# Side-chain substitutions in a minibinder against epac-1

A surface that mixes exposed leucines with charged groups makes competing demands on a binder, which must shield the hydrocarbon from water while leaving the charges paired or solvated. Such a site on Rap guanine nucleotide exchange factor 1 (epac-1) of *Caenorhabditis elegans* was the target of a helical minibinder of 100 residues. All structures and effects on binding were computed rather than measured.

Target sequence: CGYSVMAGKAEKILEYVLETRIDALGDDISELDVFVEDFILTHDAFMPDNTVCNFLKSYYFRTPYRATRDSITDSCTEEVRCKRRVVQFVYVWCSLLRVNFFLNPVTNSFVEELFCHVIDDRKRLGGMEDILTRIGSIR

Starting binder sequence: DPFKLLRKARQYLSEGQHDRALDVLEKALSIDPDDPYVWYWMGWVYRKMGDLEKAAEHFERAVELAPDDELYLKFLARVYEELGRKEEAEKLYERARELE

Predicted complex (target, then binder):
């Protein structure tokens, strides 16, 4: 697998944000987290908006695979958890940047694209209602 | 023109150029002094600089201009908490939760 050292580091930072900081906020995503704030304020310097959006899309569609039958239910739950992390991150992102987020065509169109994916996934995955509510409130 | 100034301010802040970010935000205030979003950004810059008193002043103005904005309330509450004004912070956190 090939990746540049700079791109790999940025993606690892964003992955950490999603899996640790966003998860730590739990259901009350409106709470503030200084690490997430700092990433949102400074990522522009090392990870352009379209690169962030592309990584988030890739992460959204992860389908974790486990070889044991004990982890089959965990795999479906983990798939929804990945989607929740992305939508929660985008919620924080647009909440902090406000008009700067929506006047940027890259990030604005990404929200619309993500909304469509959540609608589609709700048709086949349980546990998506809170995610749909969250992405709808951004629009 | 105003969102160009806000984008420039974000760029300066991301580069650690706090004084330049403030200069651009002051220009934005000269265009619309009643824009709570500009006051919010200035508060955010002052907080990154460690000037909690000025951060509070600017977040207070944003709250005055948009008193039902839960995010502005939470930013102000956090700065009050950092200043040791815990009871004022808790009242603002409560207001913010009720608006959600």
């Amino acid at each position: 697998c090939g990746y540049s050292v700079m791109a790999g580091k940025a993606e690892k930072i964003l992955e950490y944000v999603l899996e640790t900081r966003i998860d730590a906020l739990g259901d009350d995503i409106s709470e503030l987290d200084v690490f997430v704030e700092d990433f949102i304020l400074t990522h522009d310097a090392f990870m352009p908006d379209n690169t962030v959006c592309n990584f988030l899309k890739s992460y959204y569609f992860r389908t974790p695979y486990r070889a044991t039958r004990d982890s089959i239910t965990d795999s479906c739950t983990e798939e929804v958890r990945c989607k929740r992390r992305v939508v929660q991150f985008v919620y924080v992102w647009c909440s902090l940047l406000r008009v700067n987020f929506f006047l940027n065509p890259v990030t604005n169109s990404f929200v619309e694209e993500l909304f469509c994916h959540v609608i589609d996934d709700r048709k086949r995955l349980g546990g998506m209602e809170d995610i749909l509510t969250r992405i709808g409130s951004i629009r | 023109d105003p969102f160009k100034l806000l984008r420039k301010a974000r760029q300066y802040l991301s580069e650690g150029q706090h004084d330049r970010a403030l200069d651009v935000l002051e220009k934005a205030l000269s265009i619309d002094p009643d824009d709570p979003y500009v006051w919010y950004w200035m508060g955010w810059v002052y907080r990154k600089m460690g000037d909690l008193e000025k951060a509070a002043e600017h977040f207070e103005r944003a709250v005055e201009l948009a008193p039902d904005d839960e995010l502005y309330l939470k930013f102000l509450a956090r700065v009050y908490e950092e200043l040791g004004r815990k009871e004022e912070a808790e009242k603002l956190y409560e207001r913010a939760r009720e608006l959600e």

In the starting model, binder helices 1 and 3 covered target L41 and L97, while helix 5 lay against target L32 and L96. Target E37, D38 and R98 supplied charged partners. Each candidate was made from, and compared with, the current lead, which was initially the starting design.

## 1. W41F + F75W

Binder W41, in helix 3, rested against target L41 and L97, and binder F75, in helix 5, against target L32, E37 and L96. Exchanging their ring types was predicted to weaken binding, so the starting design was retained. The candidate could not be placed reliably on the target, leaving no contacts to explain the loss or assign it to either substitution.

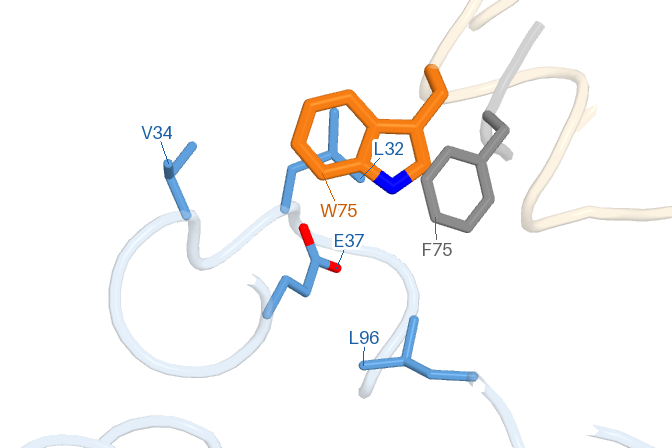
F75W near target L32, V34, E37 and L96, with the old side chain gray, the new one orange and target residues blue. These views use one predicted model apiece and draw its polar contacts as dashes; only those that persist from model to model count as bonds in the text.

## 2. K48R

Binder K48, in helix 3, formed a salt bridge with target D38 and touched target L41. Arginine here was predicted to strengthen binding greatly, and the candidate became the current lead. R48 kept the salt bridge but not the leucine contact. Its broad guanidinium group may have met the carboxylate with better hydrogen-bond geometry than the lysine amine did.

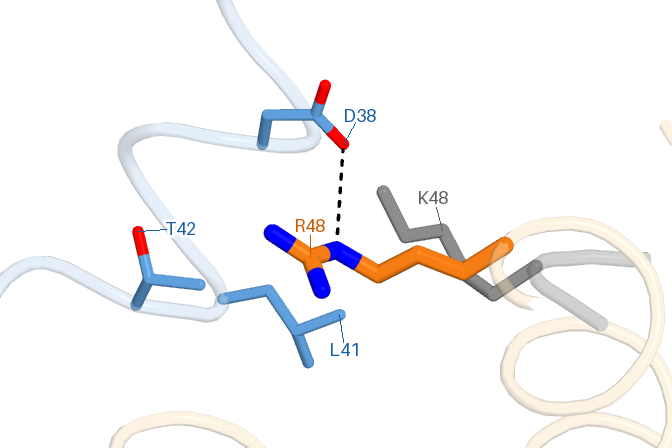
K48R beside target D38, L41 and T42.

## 3. W41F + R48K + F75L

This candidate altered binder W41, on target L41 and L97; binder R48, paired with target D38; and binder F75, on target L32, E37 and L96. Predicted binding weakened sharply, and the current lead stood.

K48 preserved the salt bridge, but F41 reached only target L41, and L75 only target L32. Binder Y37 shifted its hydrogen bond from the backbone of target L97 to that of L96. Reduced hydrophobic coverage may have added to the cost of losing arginine.

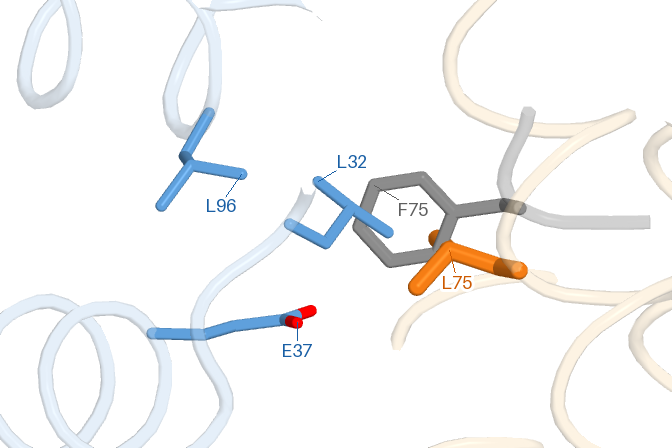
F75L with target L32, E37 and L96.

## 4. W41F + R48K + L71I

Binder L71, in helix 5, lay against target L96 and R98. It became isoleucine, alongside W41F at the target L41 and L97 patch and R48K opposite target D38. The prediction was that binding probably weakened, and the candidate was set aside.

I71 touched only target R98 and F41 only target L41, while K48 remained paired. Branching nearer the backbone may have kept isoleucine from reaching target L96, although its effect was not isolated.

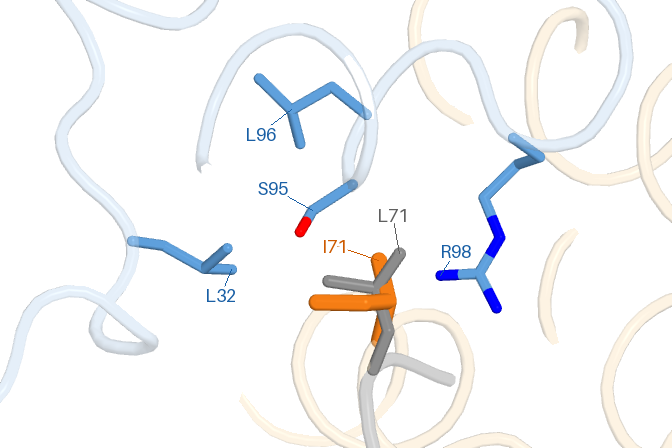
L71I among target L32, S95, L96 and R98.

## 5. L13M + W41F + R48K

Binder L13, in helix 1, shared target L41 with binder W41. Both were replaced, as was binder R48, the partner of target D38. A slight weakening of binding was predicted, leaving the current lead in place.

M13 only grazed target T42, F41 retained target L41, and K48 still paired with target D38. Elsewhere in helix 1, binder F3 met target N100, R7 formed a salt bridge with target D44, and R10 hydrogen-bonded to the target L41 backbone. These gains may have partly offset the losses, which included the hydrogen bonds from binder Y37 to target L97 and N100.

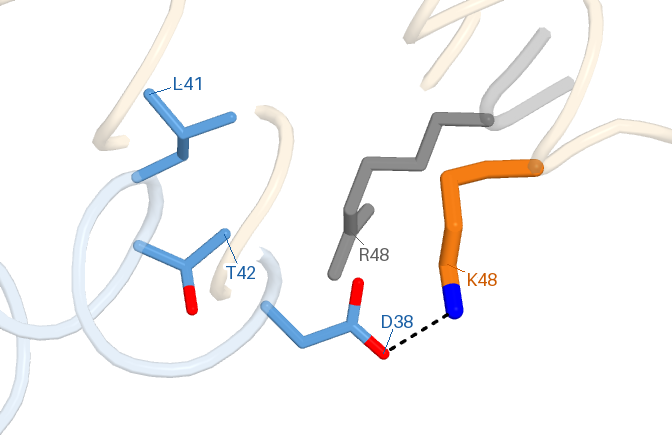
R48K alongside target D38, L41 and T42.

## 6. Q11R + W41F + R48K

Binder Q11, in helix 1, had no persistent partner on the target. Its substitution accompanied those of binder W41, on target L41 and L97, and binder R48, on target D38. Together they were predicted to weaken binding severely and were discarded. No dependable bound arrangement emerged, so the structural cause remained unknown.

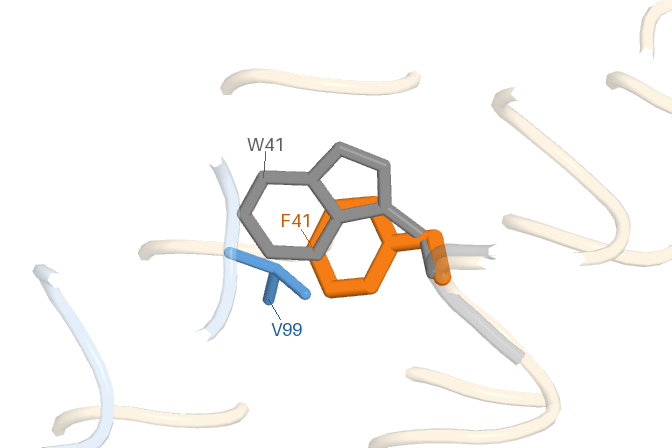
W41F near target V99, with the old binder superimposed on the new pose.

## 7. W41F

Here binder W41, which spanned target L41 and L97, was changed alone. Phenylalanine was predicted to strengthen binding, and it joined R48 in the current lead.

F41 kept only the contact with target L41. Binder F3 gained target N100, while binder Y37 lost target V99 and N100. The contacts did not readily explain the gain, though a smaller ring may have let the helices settle more comfortably. In hindsight, the earlier losses involving W41F more likely arose from its companion substitutions.

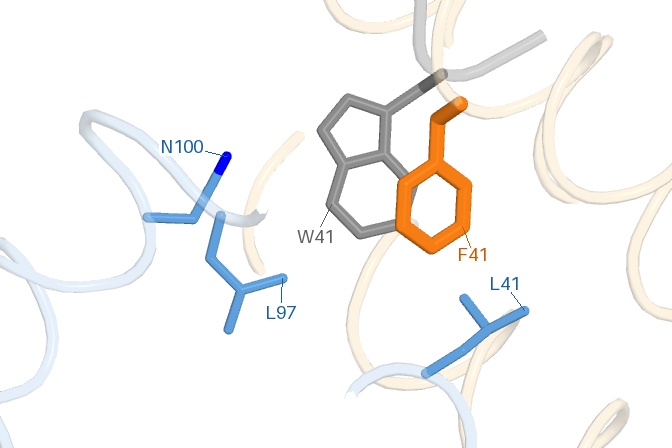
W41F with target L41, L97 and N100.

## 8. F41I + R48K

Isoleucine replaced binder F41, which touched target L41, and lysine replaced binder R48, which paired with target D38. Binding was predicted to be much weaker, and neither substitution was kept.

The salt bridge survived, but I41 made no lasting target contact. Binder L13 also lost target L41, and binder W44 lost target L96. A short, branched side chain may have supported this hydrophobic cluster poorly, with lysine plausibly contributing to the decline.

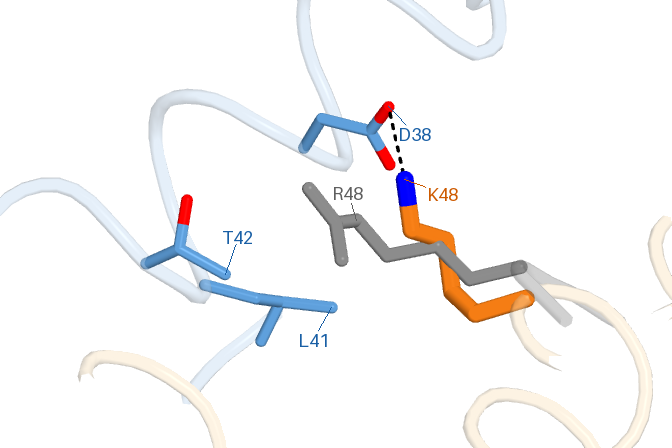
R48K facing target D38, L41 and T42.

## 9. R48K + L71F

A ring was introduced at binder L71, which contacted target L96 and R98, together with lysine at binder R48, opposite target D38. The pair was predicted, with some doubt, to weaken binding and was not adopted.

F71 and K48 kept those partners, and binder W44 gained a hydrogen bond to target E37. However, binder Y37 and Y40 lost their hydrogen bonds to the backbone of target L97 and L96, respectively. The bulkier ring may have displaced them, but its effect could not be separated from that of R48K.

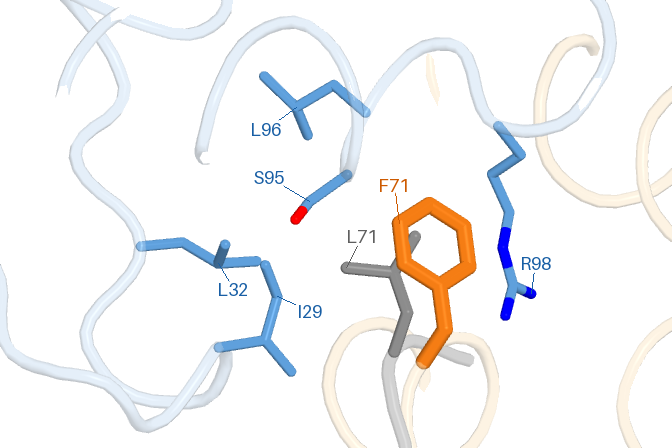
L71F among target I29, L32, S95, L96 and R98.

## 10. R48K + K74R

Binder K74, in helix 5, hydrogen-bonded to the side chain and backbone of target S30 and leaned on target L32, while binder R48 engaged target D38. Swapping the two residue types was predicted to weaken binding greatly, so the current lead was unchanged.

R74 rested on target S30 without the hydrogen bonds or the leucine contact, and K48 kept its salt bridge. Since net charge was conserved, the shape and placement of the basic groups presumably mattered.

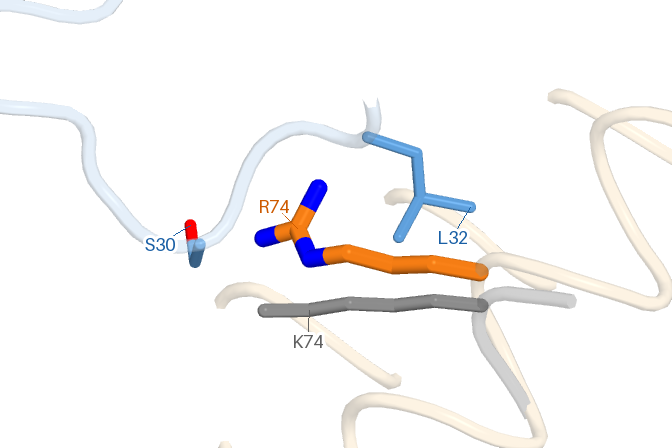
K74R next to target S30 and L32.

## 11. F41L + R48K

Binder F41, on target L41, became leucine, and binder R48, bridged to target D38, became lysine. A large loss of predicted binding followed, and the candidate was dropped. Its position on the target was too uncertain for contacts to be read. The result was compatible with a preference for phenylalanine over aliphatic residues, but R48K again confounded the comparison.

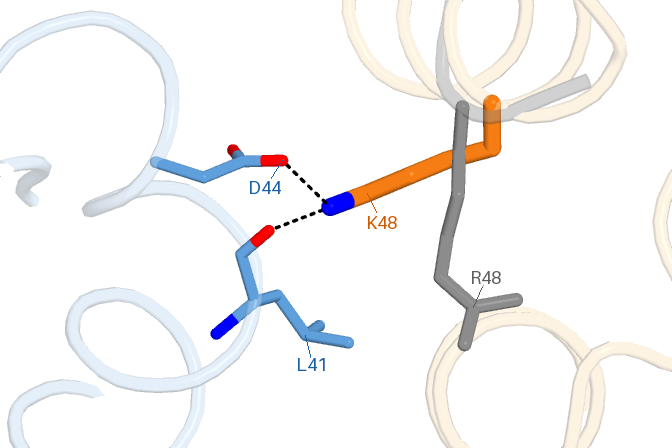
R48K near target L41 and D44, with the old binder overlaid on the new pose.

## 12. S14G + E94R + E100K

Binder S14, in helix 1, sat against target T42 and A45. Neither binder E94, in helix 6, nor the binder's terminal E100 contacted the target consistently. The three substitutions were predicted to strengthen binding, and all entered the current lead.

G14 merely brushed target T42 and A45, R94 and K100 found no stable partners, and binder K74 gained packing against target S30. Direct contacts thus explained little. A more positive binder may have suited this acidic site, or glycine may have eased the approach of helix 1, but no substitution could be credited individually.

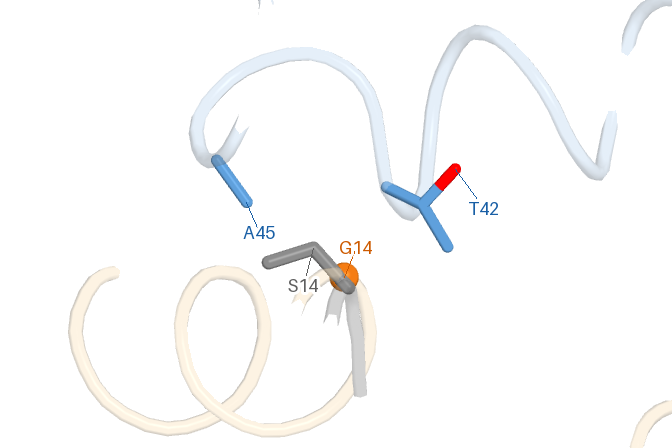
S14G opposite target T42 and A45.

## 13. L6W

Binder L6, in helix 1, made only glancing contact with target N100. Tryptophan left predicted binding essentially unchanged and was not carried forward.

W6 lay against target L97 and N100. Meanwhile, binder R7 lost its salt bridges to target D44 and D49, and binder R10 paired with target D49 while releasing the target L41 backbone. The added packing may have been cancelled by this polar rearrangement.

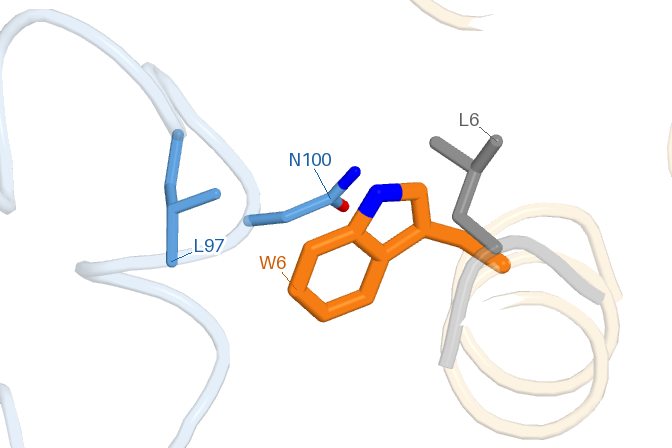
L6W beside target L97 and N100.

## 14. R47V

Binder R47, in helix 3, rested against target V34. Valine was predicted to weaken binding substantially, and arginine was retained. No trustworthy complex was obtained to show why. Valine may have been too short to reach target V34, and the lost positive charge may have reduced attraction to the acidic surface.

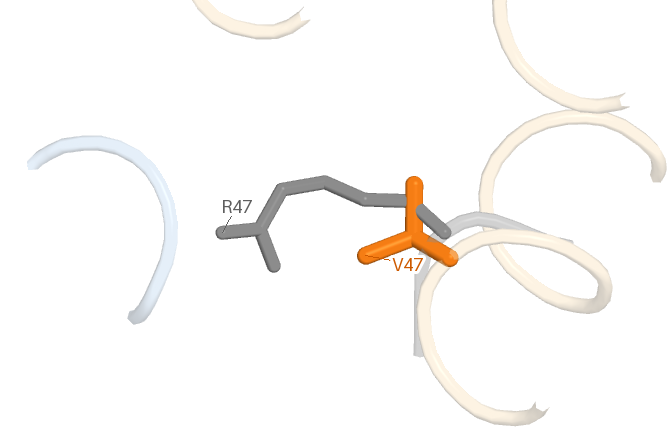
R47V with the old binder superimposed on the new pose and no target residue near enough to be drawn.

## The resulting design and the preferences of the site

The best design was candidate 12, which carried S14G + W41F + K48R + E94R + E100K relative to the start. It was predicted to bind far more strongly than the starting design, and its interface was modelled with confidence.

Final binder sequence: DPFKLLRKARQYLGEGQHDRALDVLEKALSIDPDDPYVWYFMGWVYRRMGDLEKAAEHFERAVELAPDDELYLKFLARVYEELGRKEEAEKLYRRARELK

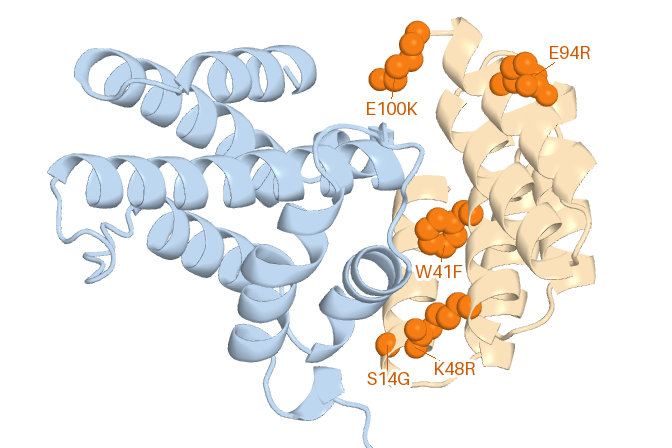
The final complex, with the target pale blue, the binder pale orange and side chains that differ from the start as orange spheres.

The predictions favored a hydrophobic center bordered by basic residues. Binder L13, F41 and W44 covered target L41, while binder W44, L71 and F75 covered target L96. Binder R10, Y37 and Y40 hydrogen-bonded to the target backbone. Around them, binder R7 paired with target D44 and D49, binder R48 with target D38, and binder R78 with target E37. Binder D69 supplied the opposite charge for target R98.

The clearest preferences, each supported by a single substitution, were for arginine at binder positions 47 and 48 and for phenylalanine over tryptophan at 41. Every candidate that restored K48 had weaker predicted binding, to varying degrees and with varying certainty, even where the salt bridge persisted. Extra bulk at binder position 6 offered no net benefit.

More tentatively, because these substitutions came in groups, the predictions favored binder G14 together with a more positive C-terminal region, and the retention of binder Q11, L13, L71, K74 and F75. With the same caution, they argued against leucine or isoleucine at binder position 41, against leucine or tryptophan at 75, and against changes that loosened the packing around the target's exposed leucines without compensation.